User: The target is an F-box protein At3g26010-like beta-propeller domain-containing protein from Lactuca, possibly just one domain of it.

Target sequence: MDCPRYKVVCIRYIKRDEDRLQIQIYSSETGKWKISEQFFSAPYHTDFREGVYLHHAIHWVPSNGNPCYFKLDTEELKFLPSVVGVNGPIYFGESRGHLHLVSRKWADRGERHLQLNVYEMLNDYSGWFLKYRVELDELLNAYPQMIQTIKVIGRDQDPSIPQLYNYSVLDVVRGEEDDETFMAIFIPGKIIKYSMRKTSHIVTSL

Starting minibinder: MLDWKLKVKPEGNIIIISGLDDLFDDDDDDDDDDDDEITLFLIYTPGDKVLLTYLTIRKKGKKDRVDQASFPLQKS

Predicted starting complex, target first:
């Protein structure tokens, strides 16, 4: 009959069309909610889903709203810097005590180009820096199932309509060295372990 | 009045949270009601790793009642 250690955090906006939230914390160690009348501010419509836990805090990089984190120990909601030109990252996660964010770099080139930028948050939370540029064009050539066959109407007249690919980033896994760091990429029927050093990739069939 | 105190109870390999209906807005104007939502996070440390999972609970209007949610406990 072990009682595991856990916390529950409850987040809600107080009223529609307002920026005020309430954040409450339950600890299994005390068996109690910490009651607080403190309110926090975040733009209405900030999506507090899919948080990333690190250093006693939950972090968010939402597609709608500003990057932020909530420190459970101090009960403070703080904002993180954004990456200039990144709207809605395709991956946000933690590995070995570091926050990572992945975005697609859009290019002026025509066809069959896929570049991902991997950003890491500085330890003092002062900004994101570009850690890896990942060129996935060889995967597009090796795995044609990544290429959508659906015609994108109006793409010839509007160059801002991008070529879309069937993939997702499942994880960025930091090793002790860069040659042990990899990105896990899902494509139809496969999971690909893509090394950041670009010496090889390993395929796992689904 | 704020009756927002949720009850948290472990039952076997799940964590049950109840009392959610008391946290939703008591607005009487049905024409202006958007969906209300509450987000719950479980932070669970079974070993050296911390696991984070979440649930989003939505309530549409005053007819929709949601009082209870649960989290499964997972091994590290």
């Amino acid at each position: 009959m072990d009682c595991p250690r856990y916390k529950v955090v409850c987040i809600r906006y107080i009223k529609r069309d307002e920026d005020r939230l309430q954040i409450q914390i339950y600890s299994s160690e005390t068996g109690k909610w910490k009651i607080s009348e403190q309110f926090f501010s975040a733009p209405y419509h900030t999506d507090f889903r899919e948080g990333v836990y690190l250093h006693h805090a939950i972090h968010w990089v939402p597609s709608n709203g500003n990057p932020c984190y909530f420190k459970l120990d101090t009960e403070e909601l703080k904002f993180l810097p954004s990456v200039v030109g990144v709207n809605g990252p395709i991956y946000f996660g933690e590995s070995r005590g570091h926050l990572h964010l992945v975005s697609r770099k859009w290019a002026d080139r025509g066809e069959r180009h896929l570049q991902l930028n991997v950003y890491e948050m500085l330890n003092d939370y002062s900004g994101w820096f570009l850690k890896y540029r990942v060129e996935l064009d060889e995967l597009l050539n090796a795995y044609p199932q990544m290429i959508q066959t659906i015609k994108v109407i109006g793409r010839d007249q509007d160059p801002s309509i991008p070529q879309l690919y069937n993939y997702s980033v499942l994880d960025v896994v930091r090793g002790e060295e860069d040659d042990e760091t990899f990105m896990a990429i899902f494509i139809p029927g496969k999971i690909i372990k893509y090394s950041m050093r670009k010496t090889s990739h390993i395929v796992t069939s689904l | 009045m704020l009756d927002w105190k949720l009850k948290v109870k472990p039952e076997g390999n799940i964590i049950i949270i109840s009392g959610l209906d008391d946290l939703f807005d008591d607005d009487d104007d049905d024409d202006d009601d958007d969906d209300d939502e509450i987000t719950l996070f479980l932070i669970y440390t079974p070993g050296d790793k911390v696991l984070l999972t979440y649930l989003t609970i939505r309530k549409k209007g005053k007819k929709d009642r949601v009082d209870q949610a649960s989290f499964p406990l997972q091994k590290s």

Where does the binder sit?

Advisor: Its third strand pairs with the target through backbone hydrogen bonds, joining binder T39, F41, I43 and the adjoining T45 to target I11, V9, K7 and R5. The binder's N-terminal stretch lies against target W33, while its helix and acidic loop face target R12 and R16. None of these binders has been made or tested; all structures and binding effects are predictions.

User: Do V8M, I15V and L23Y improve complementarity at the interface?

Advisor: No, predicted binding worsens sharply. In the binder's first strand, V8 nestles among target Y6, Y26 and W33, whereas methionine only grazes Y6. Binder positions 15 and 23 keep their partners, target Y6 and R12. The longer methionine may fit the aromatic cluster poorly, though no substitution is isolated. The starting sequence remains the working design.

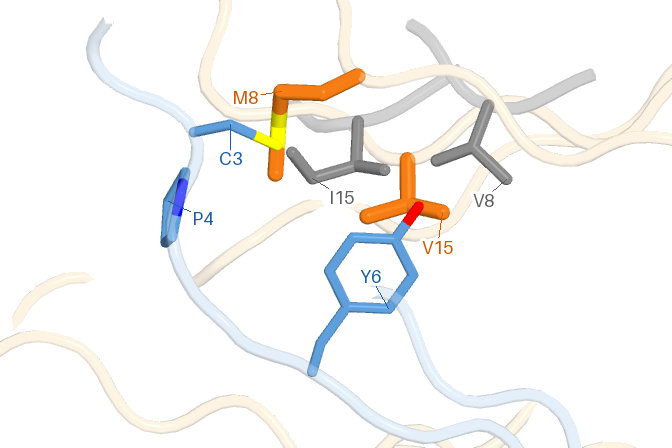
V8M and I15V near target P4 and Y6, with old side chains in gray overlaid on the new pose, new ones in orange and target residues in blue. Dashes in these pictures mark polar contacts in a single prediction; the discussion ignores those that don't recur across predictions.

User: Determine whether P10R, T39F and Y54S together retain, exceed or fall short of the working design's binding.

Advisor: They exceed it in the prediction, and all three are carried forward. Binder F39 keeps the backbone bond to target I11 and adds packing against I11, F48 and R49, plausibly burying more nonpolar surface. In the fourth strand, S54 trades packing on target R49 and E50 for a hydrogen bond to the E50 backbone. Binder R10 reaches target C3. Any of them could contribute.

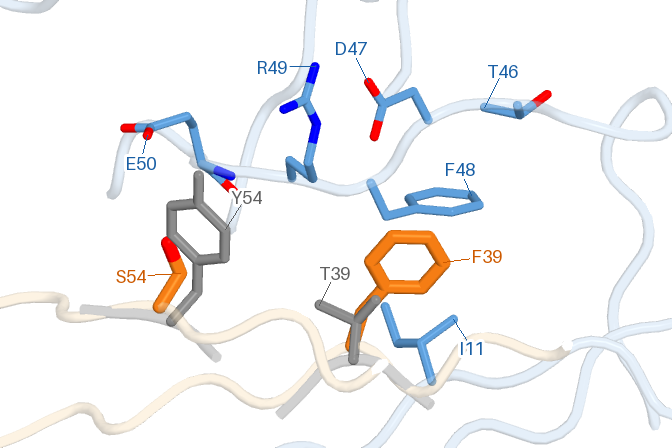
T39F and Y54S beside target I11, F48, R49 and E50.

User: Could L6A, F39S and L42Q weaken the interaction?

Advisor: Yes, they are expected to weaken it greatly. In the working design, L6 rests on target C10 and W33, F39 on target I11, F48 and R49, and L42 on target Y6. Smaller or more polar replacements probably sacrifice hydrophobic packing, but this design cannot be placed reliably, so its contacts are unknown.

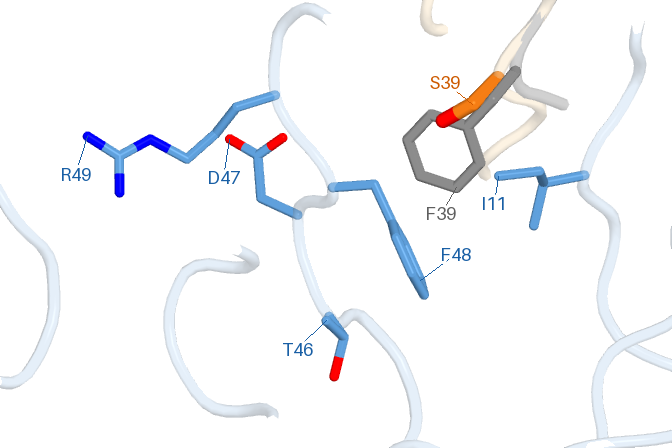
F39S with target I11, F48 and R49.

User: Are D28R and D36Y tolerated without loss of affinity?

Advisor: Yes, predicted affinity is about unchanged, and neither is kept. Binder loop position 28 loses a glancing contact with target R16, and Y36 only brushes that arginine where aspartate forms a salt bridge. That bridge appears dispensable.

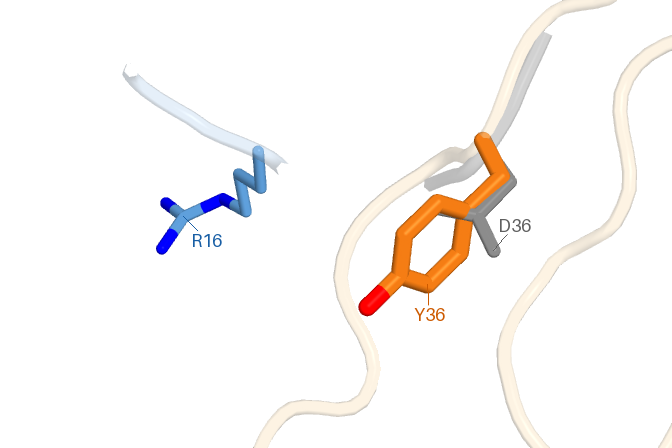
D36Y next to target R16.

User: What happens to binding if we go with W4L, V8L, S54H and T56D?

Advisor: Modelled binding gets weaker. Binder L4 keeps target I35 but loses Q24 and W33, and H54 exchanges the hydrogen bond to target E50 for packing on R49. Binder L8 and D56 retain their partners. Leucine may be too bulky at position 8, but the contacts single out no cause.

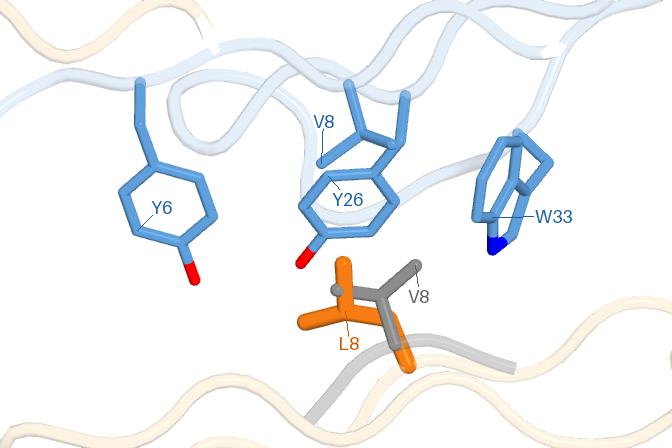
V8L among target Y6, Y26 and W33.

User: Do D32N, D34L, F41M and Y44K make the surfaces fit better?

Advisor: No, computed binding is far worse. Both binder loop substitutions let go of target R16, removing a salt bridge. In the third strand, M41 keeps most partners but loses target F48, while K44 barely reaches target Y6, against which the tyrosine packs. Losses in both regions may add up.

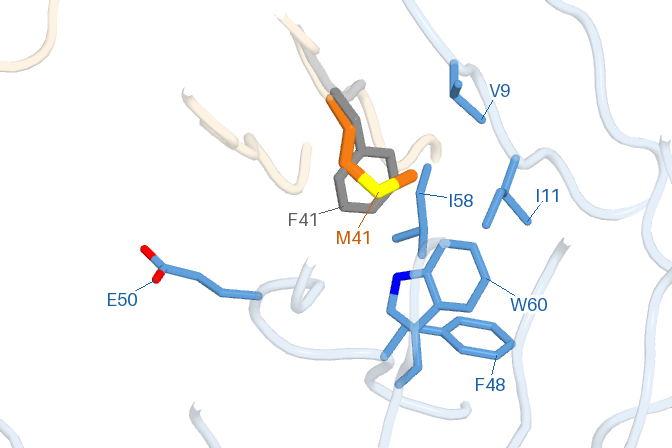
F41M facing target V9, I11, F48, I58 and W60.

User: Does a design with D26E and D27M match, exceed or fall short of the working design?

Advisor: Its predicted binding exceeds it, so both substitutions are adopted. Neither helix aspartate has a stable target contact in the preceding working design. Now E26 forms a salt bridge with target R12, and M27 lies against it. The longer side chains seem to suit arginine's two parts, a charged tip and a hydrocarbon stem.

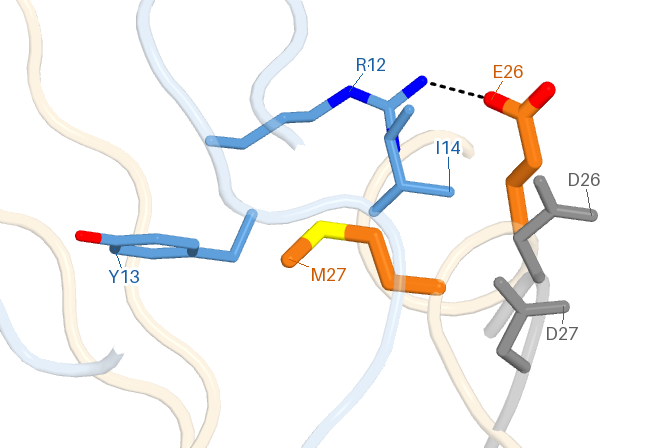
D26E and D27M near target R12, Y13 and I14, with the old binder overlaid on the new pose.

User: Could L40I and Y44I loosen the interaction?

Advisor: Yes, the prediction is weaker binding. Binder L40 sits against target C10 and Y44 against target Y6, whereas both isoleucines merely skim the surface. Isoleucine generally suits strands, so the problem is probably side-chain shape and reach.

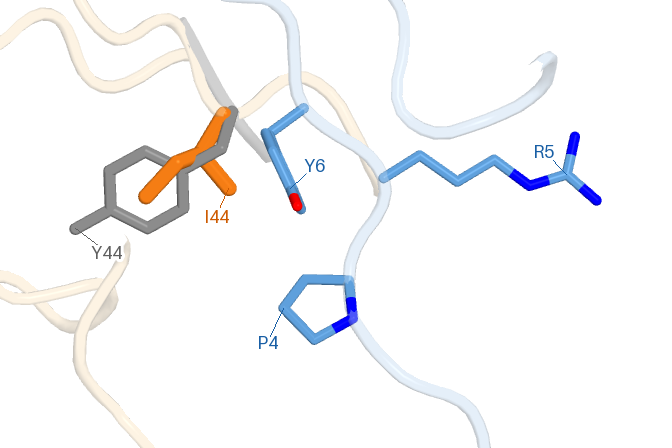
Y44I beside target P4, R5 and Y6.

User: Can the binder take M1Q, F41I and K49I without losing affinity?

Advisor: Yes, computed affinity stays similar, and the working design stands. Binder I41 holds the backbone bond to target V9 and the packing on I58 and W60, while giving up side-chain contact with V9, I11 and F48. An aromatic ring therefore seems optional here. Binder positions 1 and 49 hardly engage the target either way.

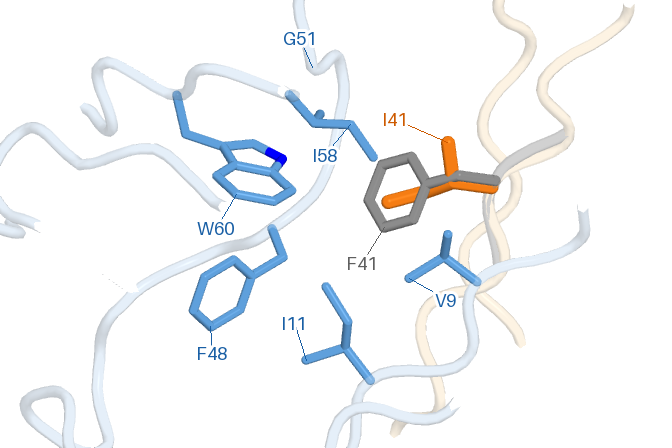
F41I with target V9, I11, F48, I58 and W60.

User: What happens with W4L and E37K?

Advisor: Very little; predicted binding is roughly unchanged, and neither is adopted. Binder W4 covers target C10, Q24, W33 and I35, while leucine just brushes Q24 and I35. Reversing the charge at binder position 37 moves its salt bridge from target R49 to D47. The tryptophan may matter less than its footprint suggests.

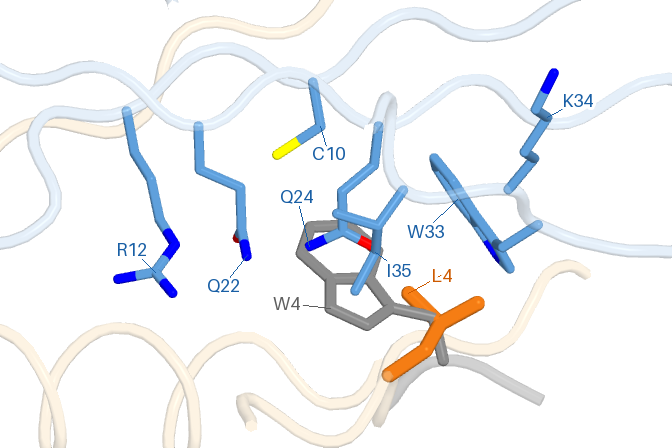
W4L near target C10, Q24, W33 and I35.

User: Do L6F, L42A and Y44H improve complementarity?

Advisor: No, modelled binding drops steeply. Binder A42 and H44 leave target Y6 and form backbone bonds to target V9 and K7, the usual partners of binder positions 41 and 43. This suggests that the strand slips by one residue. Binder F6 also loses target C10, though it keeps W33.

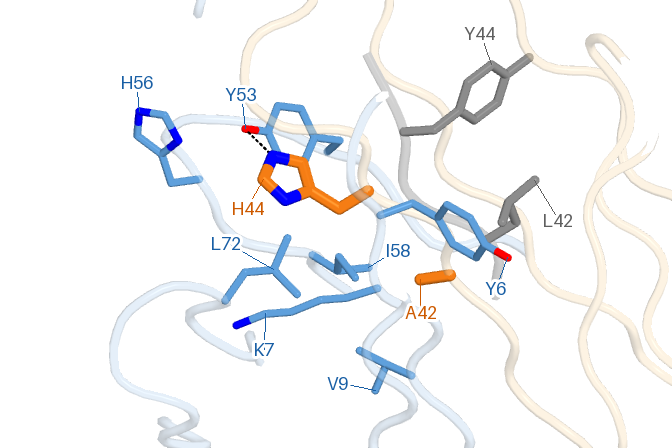
Y44H and L42A with target Y6, K7, V9, Y53 and I58.

User: Determine whether R10N with I43E retains, exceeds or falls short of the current binding.

Advisor: It is predicted to retain it, and the working design stays. Binder E43 loses target I58 but keeps its backbone bond and its packing on Y53 and L72, adding a salt bridge to target R5. Binder N10 settles against target Y6. The gains may offset the lost hydrophobic contact.

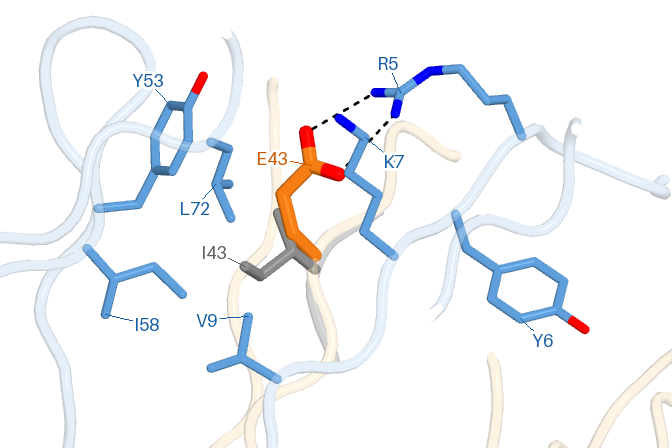
I43E among target R5, K7, Y53, I58 and L72.

User: Could M1L, L6R, L23A and E37K weaken binding?

Advisor: Yes, severely, according to the prediction. Binder R6 gains a hydrogen bond to target Q24, but loses C10 and brings positive charge close to R12. Binder A23 no longer reaches that arginine, K37 forms no salt bridge, and position 1 stays unengaged. Repulsion and lost packing around target R12 are plausible causes.

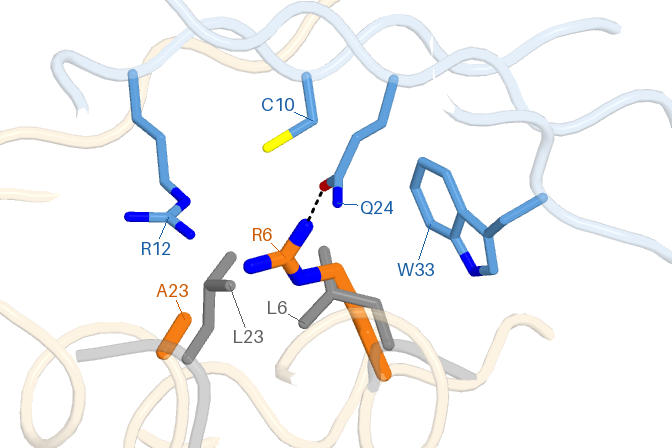
L6R and L23A around target C10, R12, Q24 and W33.

User: Are W4S, V8A, D36L and R58K tolerated without loss of affinity?

Advisor: Yes, and predicted affinity even improves, so all four enter the working design. Binder S4 hydrogen-bonds to target Q24, and A8 still meets target Y26 and W33. The smaller residues may let neighbors settle closer, since binder L6 gains target Q24 and binder I17 gains target W33. Binder L36 adds packing on target R16, while K58 remains near the like-charged target R49. The credit belongs to the set.

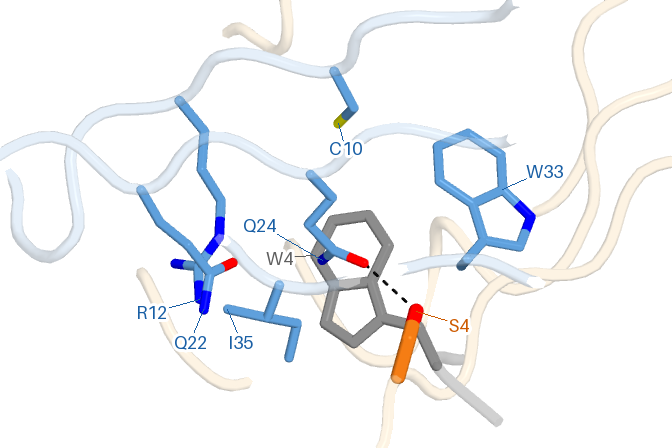
W4S beside target Q24, W33 and I35.

User: What happens to binding with A8F and E37W?

Advisor: It is expected to weaken. Binder F8 picks up target Y6 and V8 but loses W33, consistent with a preference for small residues here. Binder W37 gives up the salt bridge to target R49, and binder D34 disengages from target R16, so lost charge pairing may also contribute.

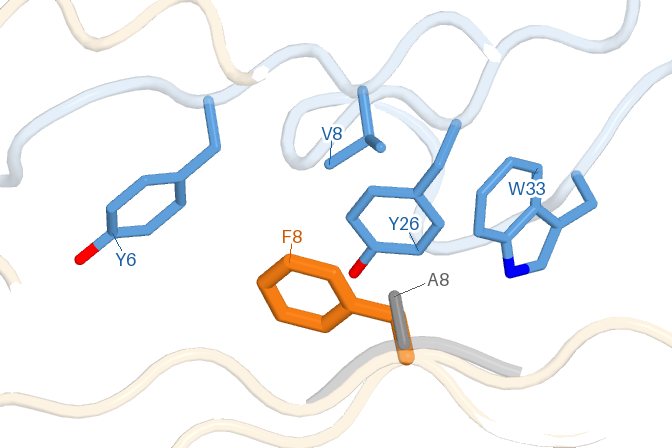
A8F among target Y6, V8, Y26 and W33.

User: Do E37D, F39W and L52H give a more complementary interface?

Advisor: No, predicted binding is much worse, and no trustworthy pose emerges to explain it. In the working design, E37 pairs with target R49, F39 lies on target I11, F48 and R49, and L52 covers target G51, V52, Y53 and I58. A shorter acid, a larger ring or a polar histidine could each disturb that arrangement.

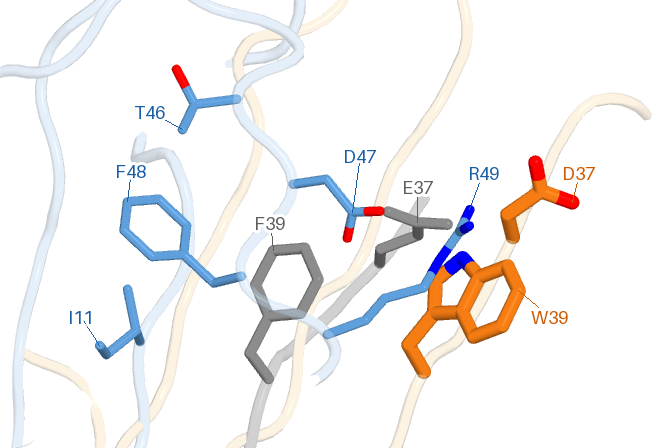
F39W and E37D near target I11, F48 and R49, with the variant overlaid on the earlier pose.

User: Which design is best overall?

Advisor: The one carrying W4S, V8A, P10R, D26E, D27M, D36L, T39F, Y54S and R58K. It is predicted to bind far better than the start, with a confidently modelled interface.

Final sequence: MLDSKLKAKREGNIIIISGLDDLFDEMDDDDDDDDLEIFLFLIYTPGDKVLLTSLTIKKKGKKDRVDQASFPLQKS

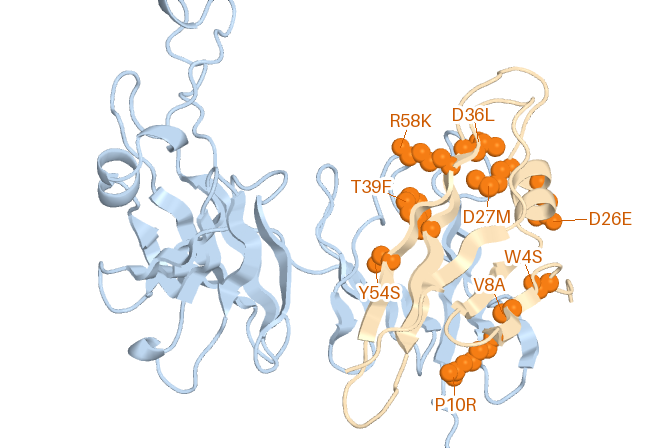
The final complex, with the target in pale blue, the binder in pale orange and side chains that differ from the start as orange spheres.

User: What does this target want from a binder?

Advisor: The predictions favor backbone pairing through binder positions 39, 41, 43 and 45, supported by hydrophobic side chains: phenylalanine at 39, leucines at 6, 40, 42 and 52, and tyrosine at 44. There is some latitude, with isoleucine accepted at 41 and glutamate at 43.

Near target W33, they favor a small residue at binder position 8 and allow serine at 4. Target R12, R16 and R49 appear best met by acids alongside nonpolar groups, such as binder E26 with L23 and M27, D32 and D34 with L36, and E37 with F39.

Because the substitutions come in groups, these preferences are inferences. The predictions argue against enlarging binder position 8, placing positive charge beside target R12, replacing binder Y44, or shrinking or adding polarity to the leucines that line the interface.